The target is a YkuS family protein from Clostridiaceae. Its binding site combines an exposed strand edge with neighboring helix and loop surfaces.

Target sequence: MIISVQDNLKEIILNLESLGYNVHKFSEGIPSDVYIYKDEELGLSNLTSHVKTPERGALLINVDNKSMKEILYSINNRTYSPLF

Starting 93-residue minibinder: GKLYLEIKMSKKRARKLRRIIRRFRKKGYKVRVLVAPPDSVQRLYPKGDVSLKDLKNAENGIEVLADSEKVLKELEKVLKKDKEIKVEVKEEN

Predicted starting complex, target first:
Amino acid sequence: MIISVQDNLKEIILNLESLGYNVHKFSEGIPSDVYIYKDEELGLSNLTSHVKTPERGALLINVDNKSMKEILYSINNRTYSPLF
Amino acid sequence: GKLYLEIKMSKKRARKLRRIIRRFRKKGYKVRVLVAPPDSVQRLYPKGDVSLKDLKNAENGIEVLADSEKVLKELEKVLKKDKEIKVEVKEEN
């Protein structure tokens, strides 16, 4: 599982890295299974332009009003079909 | 800002929507589909088949982007032929 995070969300990046996740910034352009972003800072077209994933799609997690615990829950527990 | 479609429909229309998206993609159009429950978590389908399970669980939170406004408007026209599919053109930001 590869996670890309909006570049300026430094605390989220550090927390995910410390937990052992494979994390990259949006600016690195790494095709990812999960994209973590803040909706107040990105428009829909801007967000989706960063997604470079295979046919199975990608999970997009808006962190507005989410704790780190809720973000981890979203990564690990899905209401959607499995990605991986 | 850029335009997108917001789609609201019953679970019964999931197969029809997927078929229409496949048709547009077969023509070579890049159609991106976002499927959302109400909890701020979305799934983006940039080019793969959108799962029927996800379409049925979207709670009317389906958004579609396309290469151009021309493609988006043609998709809107096709979807509006079904009166049980509600389509709005939205502008982001």
């Amino acid at each position: 599982m590869i996670i890309s995070v909006q570049d300026n969300l430094k605390e989220i990046i550090l927390n995910l890295e410390s937990l052992g996740y494979n994390v990259h910034k949006f600016s690195e352009g790494i095709p990812s299974d999960v994209y973590i972003y803040k909706d107040e800072e990105l428009g829909l077209s801007n967000l989706t332009s960063h997604v470079k994933t295979p046919e199975r799609g990608a999970l997009l997690i808006n962190v507005d009003n989410k704790s780190m615990k809720e973000i981890l829950y979203s990564i690990n527990n899905r209401t959607y079909s499995p990605l991986f | 800002g850029k335009l997108y479609l917001e789609i609201k429909m019953s679970k019964k229309r999931a197969r029809k929507l997927r078929r229409i998206i496949r048709r547009f993609r077969k023509k070579g159009y890049k159609v991106r589909v976002l499927v959302a429950p109400p909890d701020s978590v979305q799934r983006l389908y940039p080019k793969g088949d959108v799962s029927l399970k996800d379409l049925k669980n979207a709670e009317n939170g389906i958004e579609v982007l396309a290469d151009s406004e021309k493609v988006l408007k043609e998709l809107e026209k096709v979807l509006k032929k079904d009166k049980e599919i509600k389509v709005e053109v939205k502008e982001e930001n």

The binder's third strand pairs with target Ala58, Leu60 and Asn62, while other binder residues reach target Leu44, Thr48 and Tyr80. Every structure and outcome here is computed rather than measured. Each round makes two swaps in the parent, the best design so far, and only predicted improvements carry forward.

Round 1 makes p.Val41Leu and p.Asp54Phe, and predicted affinity is lower. In the parent, Val41 rests against target Leu59 and Ile61, and Asp54 hydrogen-bonds to target Ser81. The variant cannot be placed reliably, perhaps because leucine crowds the strand or phenylalanine lacks aspartate's polar group.

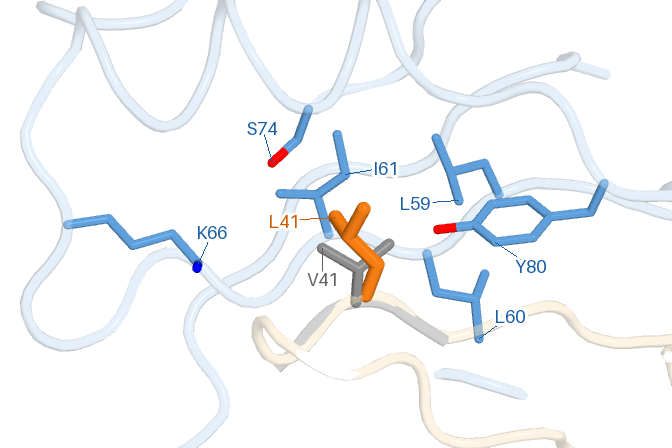
Binder p.Val41Leu near target Leu59 and Ile61, with the old side chain gray, the new one orange and target residues blue. Dashes in these pictures mark polar contacts in a single prediction; only those that persist from model to model count as bonds in the text.

With p.Ala36Val and p.Leu65Asn, round 2 is predicted to bind worse. Binder Ala36 only grazes target Tyr80, but Leu65, on the fourth strand, meets target Leu44. No dependable binding arrangement emerges, and polar asparagine plausibly suits that greasy neighbor poorly.

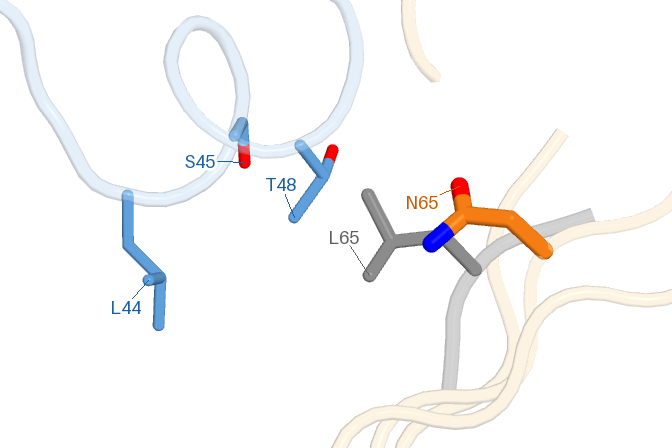
Binder p.Leu65Asn beside target Leu44, Ser45 and Thr48.

Round 3 tries p.Arg32Gln and p.Asp54Arg, and computed binding goes down. The original residues hydrogen-bond to target Thr48 and Ser81, respectively. Disturbing either could matter, though the variant's placement is too uncertain to tell.

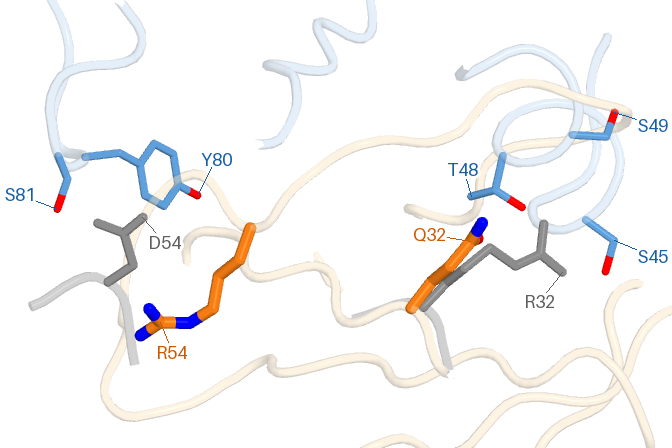
Binder p.Asp54Arg and p.Arg32Gln, overlaid on the parent's pose, with target Thr48, Tyr80 and Ser81.

Round 4 brings p.Pro37Leu and p.Arg43Val, and predicted affinity is higher, so both carry forward. Leu37 loses proline's steady contact with target Tyr80. Val43 gives up arginine's hydrogen bonds to the target backbone at Arg56 and Ser81, settling against target Gly57, as does binder Tyr45. Valine's preference for strands may help, but these contacts, mostly losses, do not explain the gain.

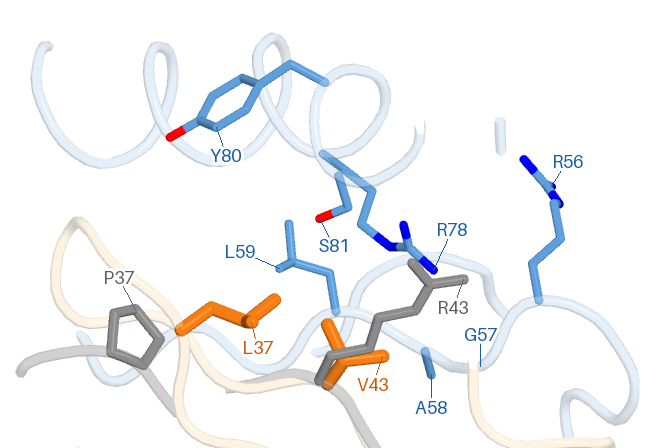
Binder p.Arg43Val and p.Pro37Leu with target Arg56, Gly57 and Tyr80.

In round 5, p.Arg32Ser and p.Leu65Tyr lower predicted affinity. Short Ser32 loses arginine's hydrogen bonds to target Thr48, and Tyr65 only skims target Leu44. The binder shifts and its Tyr4 leaves that leucine. A new salt bridge from binder Asp54 to target Arg78 apparently cannot compensate.

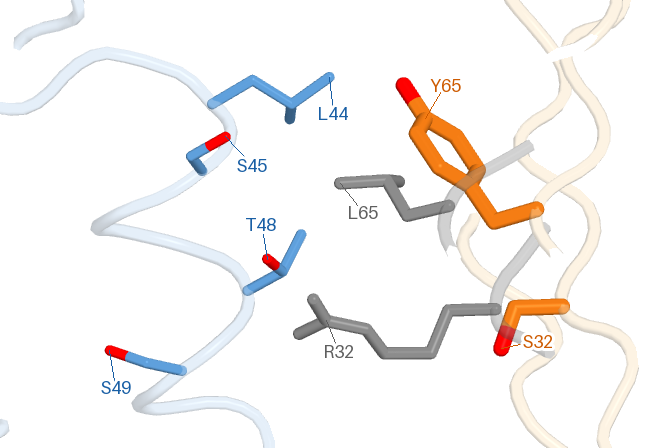
Binder p.Arg32Ser and p.Leu65Tyr near target Leu44 and Thr48.

Round 6 pairs p.Leu37Phe with p.Glu63Pro and is predicted to bind worse. Phe37 gains contact with target Tyr80, while binder position 63 still just brushes target Leu44. The cost may lie within the binder, since proline lacks the backbone hydrogen used in strand pairing.

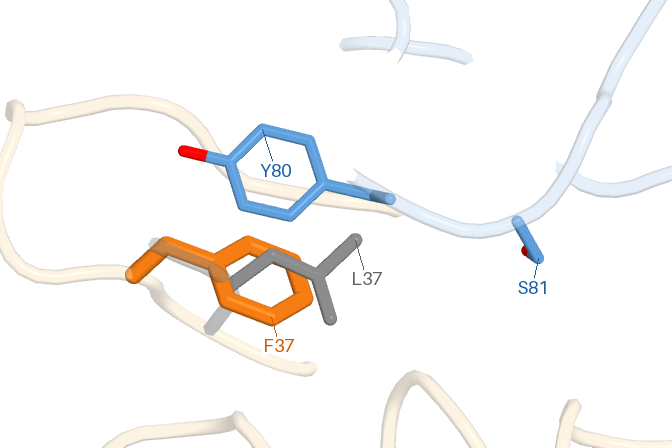
Binder p.Leu37Phe beside target Tyr80 and Ser81.

After p.Lys53Tyr and p.Asn57Lys in round 7, computed binding falls sharply. Both sit in the binder's second helix, where Lys53 hardly reaches target Tyr80 and Asn57 has no consistent target partner. Such sparse contacts do not explain why the variant has no reliable placement.

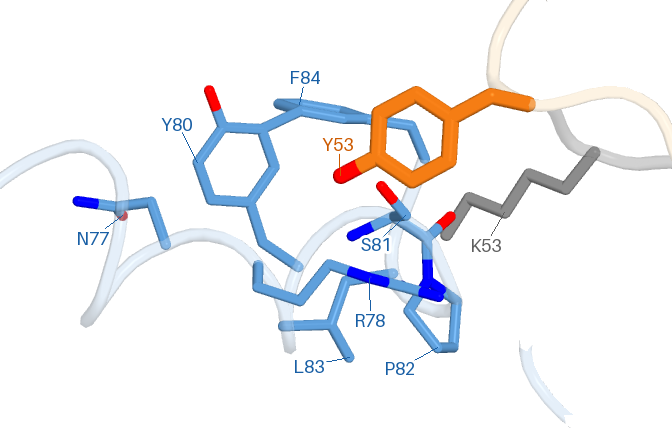
Binder p.Lys53Tyr, overlaid on the parent's pose, near target Arg78, Tyr80 and Ser81.

Round 8 introduces p.Leu44Tyr and p.Lys47Tyr, and computed binding goes up, making this the parent. Binder Tyr44 keeps leucine's contacts with target Thr48, Val51 and Leu60, plus its backbone bond to Ala58. Binder Tyr47 trades lysine's contact with target Pro54 for glancing ones with Thr53 and Glu55. The larger ring at 44 may fill its hydrophobic patch better, though neither swap is tested alone.

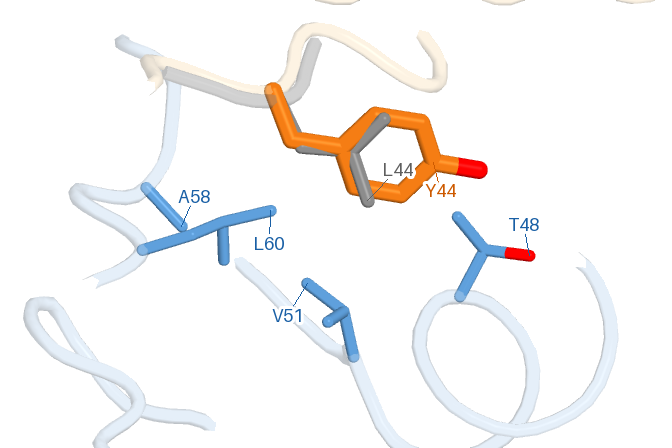
Binder p.Leu44Tyr among target Thr48, Val51, Ala58 and Leu60.

Round 9, with p.Glu63Met and p.Leu65Gln, is predicted to bind far worse. Met63, like glutamate, stays at the fringe of target Leu44, while Gln65 loosens the parent's close contact with it. Reduced hydrophobic cover is a likely cause.

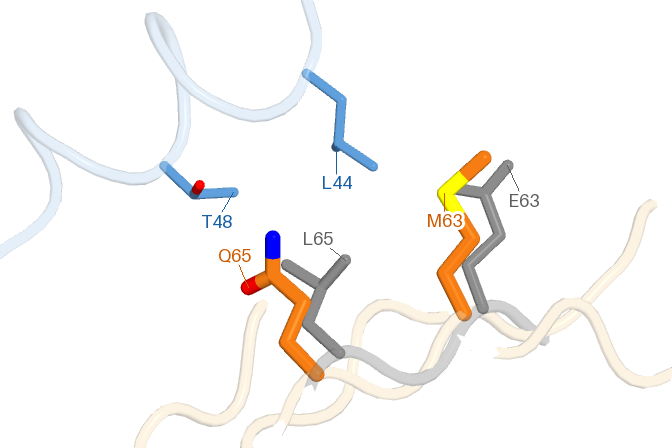
Binder p.Leu65Gln and p.Glu63Met beside target Leu44 and Thr48.

For p.Arg32Tyr and p.Val43Thr in round 10, predicted affinity drops. Arg32 touches target Thr48 only lightly in this parent, and Tyr32 finds no lasting partner. Thr43 exchanges valine's fit against target Gly57 for faint contacts with Ala58 and Leu59, suggesting that a hydroxyl serves less well here than a methyl.

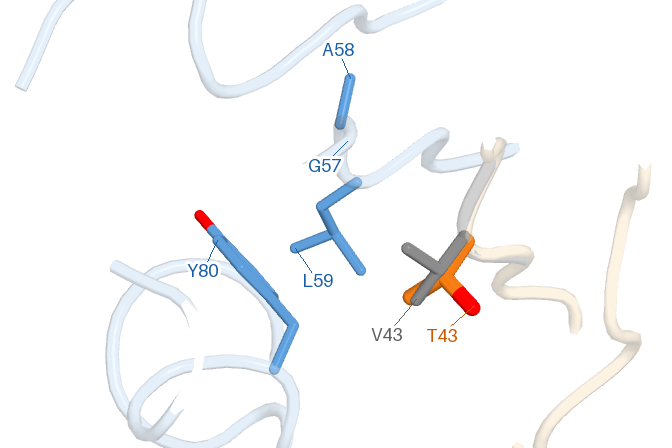
Binder p.Val43Thr near target Gly57, Ala58 and Leu59.

Round 11 makes p.Tyr44Asn and p.Ser51His, and predicted affinity is much lower. Binder Ser51 is marginal, just reaching target Ser81, whereas Tyr44 covers target Thr48, Val51 and Leu60. Small, polar asparagine probably cannot replace that ring, although no trustworthy complex is available to inspect.

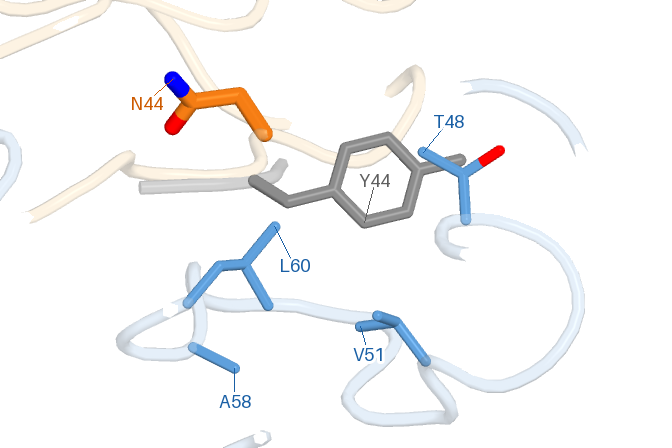
Binder p.Tyr44Asn with target Thr48, Val51 and Leu60.

In round 12, p.Gln42Glu and p.Tyr44Leu send computed binding down. Glu42 retains the backbone bond to target Leu60 and adds a hydrogen bond to target Tyr37. Binder Leu44 keeps tyrosine's partners. This fits round 8's apparent preference for tyrosine, but placing a charge near target Leu60 could also cost something.

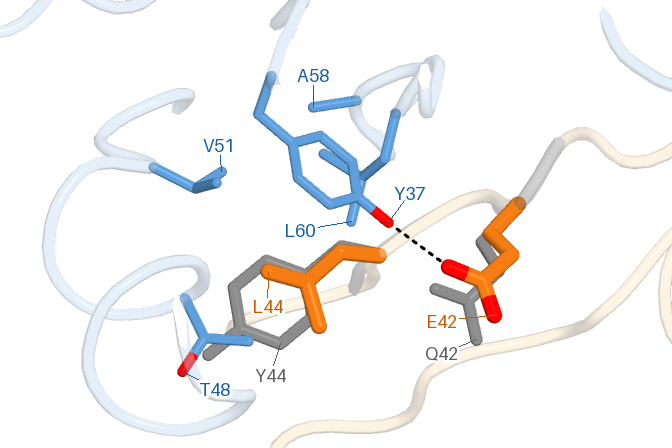
Binder p.Tyr44Leu and p.Gln42Glu with target Tyr37, Val51 and Leu60.

Round 13 combines p.Leu37Trp and p.Asp54Val and is predicted to bind much worse. In the current parent, Leu37 leans on target Tyr80, and Asp54 lightly touches target Tyr80 and Ser81. The variant's position is unresolved, so tryptophan's bulk and aspartate's removal both remain suspects.

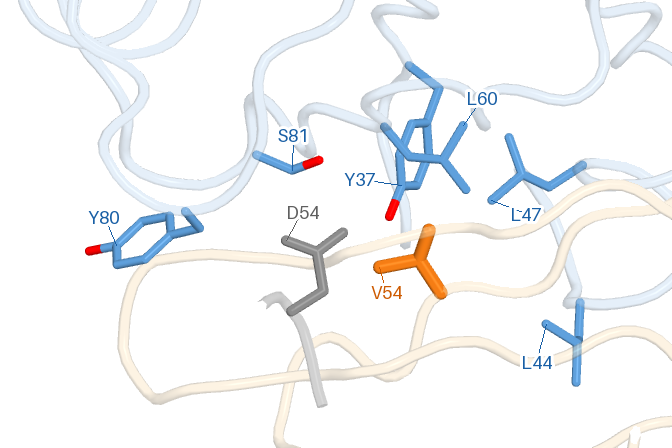
Binder p.Asp54Val, overlaid on the parent's pose, with target Tyr80 and Ser81.

With p.Lys53Gln and p.Glu92Gln, round 14 leaves predicted affinity about the same. Gln53 loses a hydrogen bond to target Thr79's backbone and eases off Tyr80. Gln92 trades hydrogen bonds with target Ser45 for contact with target Leu44. Those bonds seem replaceable, but the parent stays.

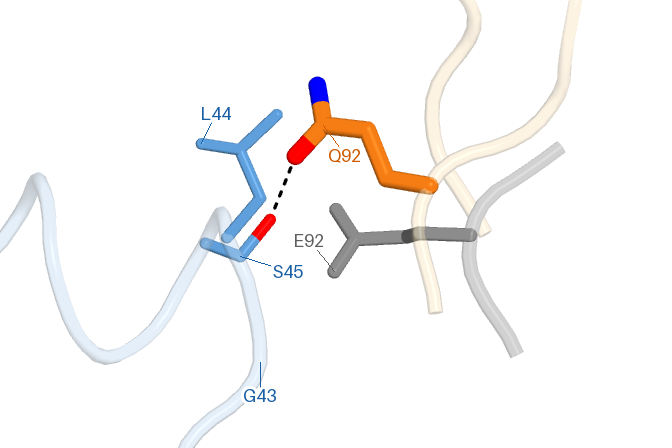
Binder p.Glu92Gln beside target Gly43, Leu44 and Ser45.

Round 15 tries p.Tyr4Ile and p.Val43Ile, and computed binding holds steady. The isoleucines preserve contacts with target Leu44 and Gly57, respectively, suggesting that both positions accept another nonpolar, strand-friendly side chain.

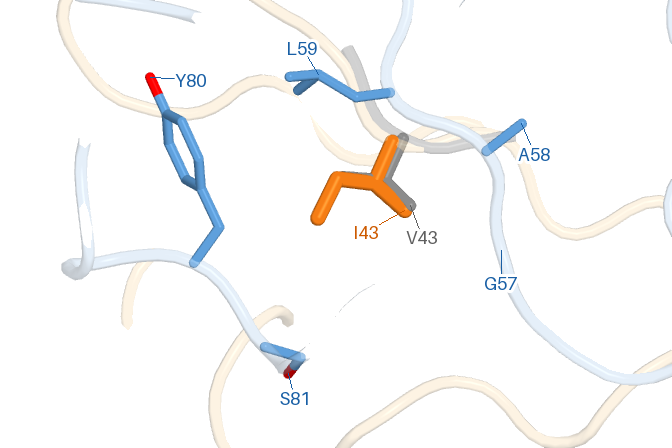
Binder p.Val43Ile near target Gly57, Ala58 and Leu59.

In round 16, p.Lys2Thr and p.Ser40Thr make little difference to predicted affinity. These loop positions turn faint contacts into hydrogen bonds with target Ser45 and Lys66, respectively. Competition from water may leave such bonds with little net value.

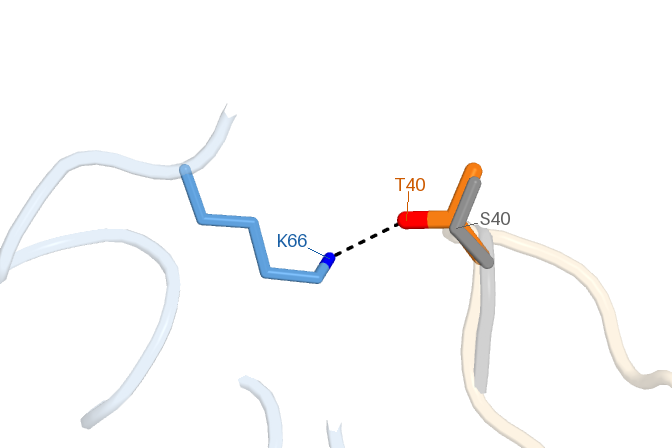
Binder p.Ser40Thr beside target Lys66.

Round 17 brings p.Asp39Asn and p.Gly48Phe, and computed binding drops steeply. In the parent's loops, Asp39 makes a backbone hydrogen bond to target Lys66, and Gly48 skirts target Glu55. The variant finds no convincing placement, possibly because the loop needs glycine's flexibility or aspartate's charge complements the lysine.

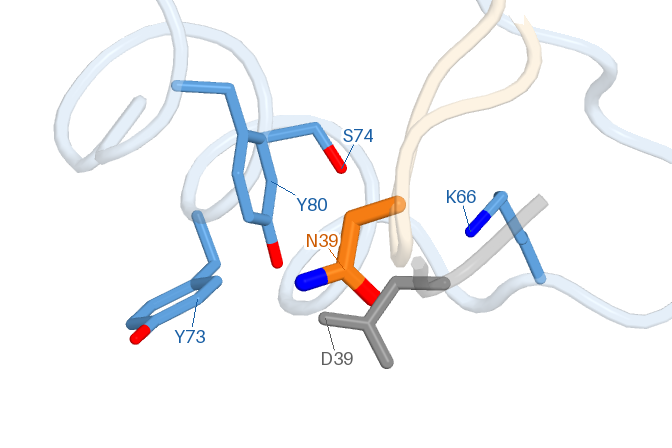
Binder p.Asp39Asn, overlaid on the parent's pose, with target Lys66, Tyr73 and Ser74.

Round 18 makes p.Gln42Met and p.Glu63Tyr, and predicted affinity is far higher, so both are kept. Met42 preserves the backbone bond to target Leu60 and now also nestles against that residue. Tyr63 lies against target Leu44, which glutamate scarcely reaches. Binder Ser40 also gains a backbone bond to target Asn62, and binder Leu65 meets target Thr48. Better cover for the two target leucines plausibly drives the gain, though the swaps cannot be credited separately.

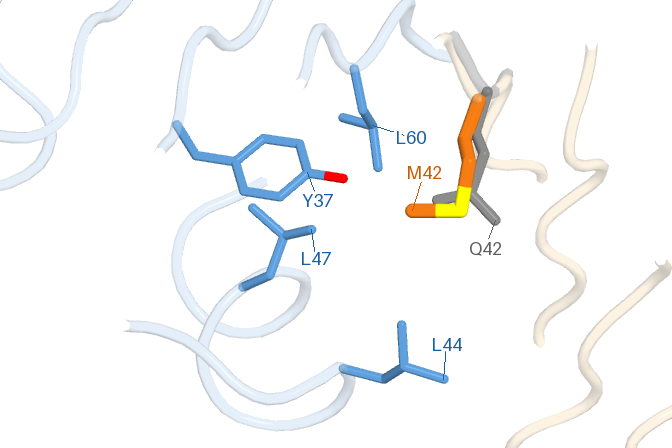
Binder p.Gln42Met among target Tyr37, Leu44, Leu47 and Leu60.

The round 18 design is the best overall and is predicted to bind far better than the start. It carries p.Pro37Leu, p.Gln42Met, p.Arg43Val, p.Leu44Tyr, p.Lys47Tyr and p.Glu63Tyr.

Final sequence: GKLYLEIKMSKKRARKLRRIIRRFRKKGYKVRVLVALPDSVMVYYPYGDVSLKDLKNAENGIYVLADSEKVLKELEKVLKKDKEIKVEVKEEN

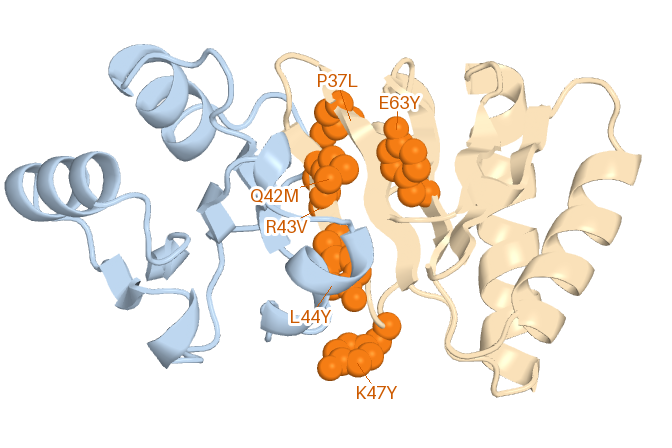
The final complex, with the target pale blue, the binder pale orange and side chains that differ from the start as orange spheres.

For this target, the predictions favor a binder strand that pairs with target Ala58, Leu60 and Asn62 and carries largely hydrophobic side chains: methionine at 42, valine or isoleucine at 43, and tyrosine at 44. They also favor surrounding target Leu44 with binder Tyr63, Leu65 and tyrosine or isoleucine at 4. Elsewhere, binder Leu37 and Lys53 meet target Tyr80, while binder Arg32 and Asp54 hydrogen-bond to target Thr48 and Ser81.

Because the swaps come in pairs, rules for single positions remain inferences. Still, the predictions argue against small polar residues at binder positions 43 and 44, proline in the fourth strand, and the tested replacements for Arg32, Asp54 and Leu65. Binder Asp39 and Gly48 also deserve caution. Extra peripheral hydrogen bonds bring little computed benefit, while the largest predicted gain accompanies closer hydrophobic contact beside an intact strand pairing.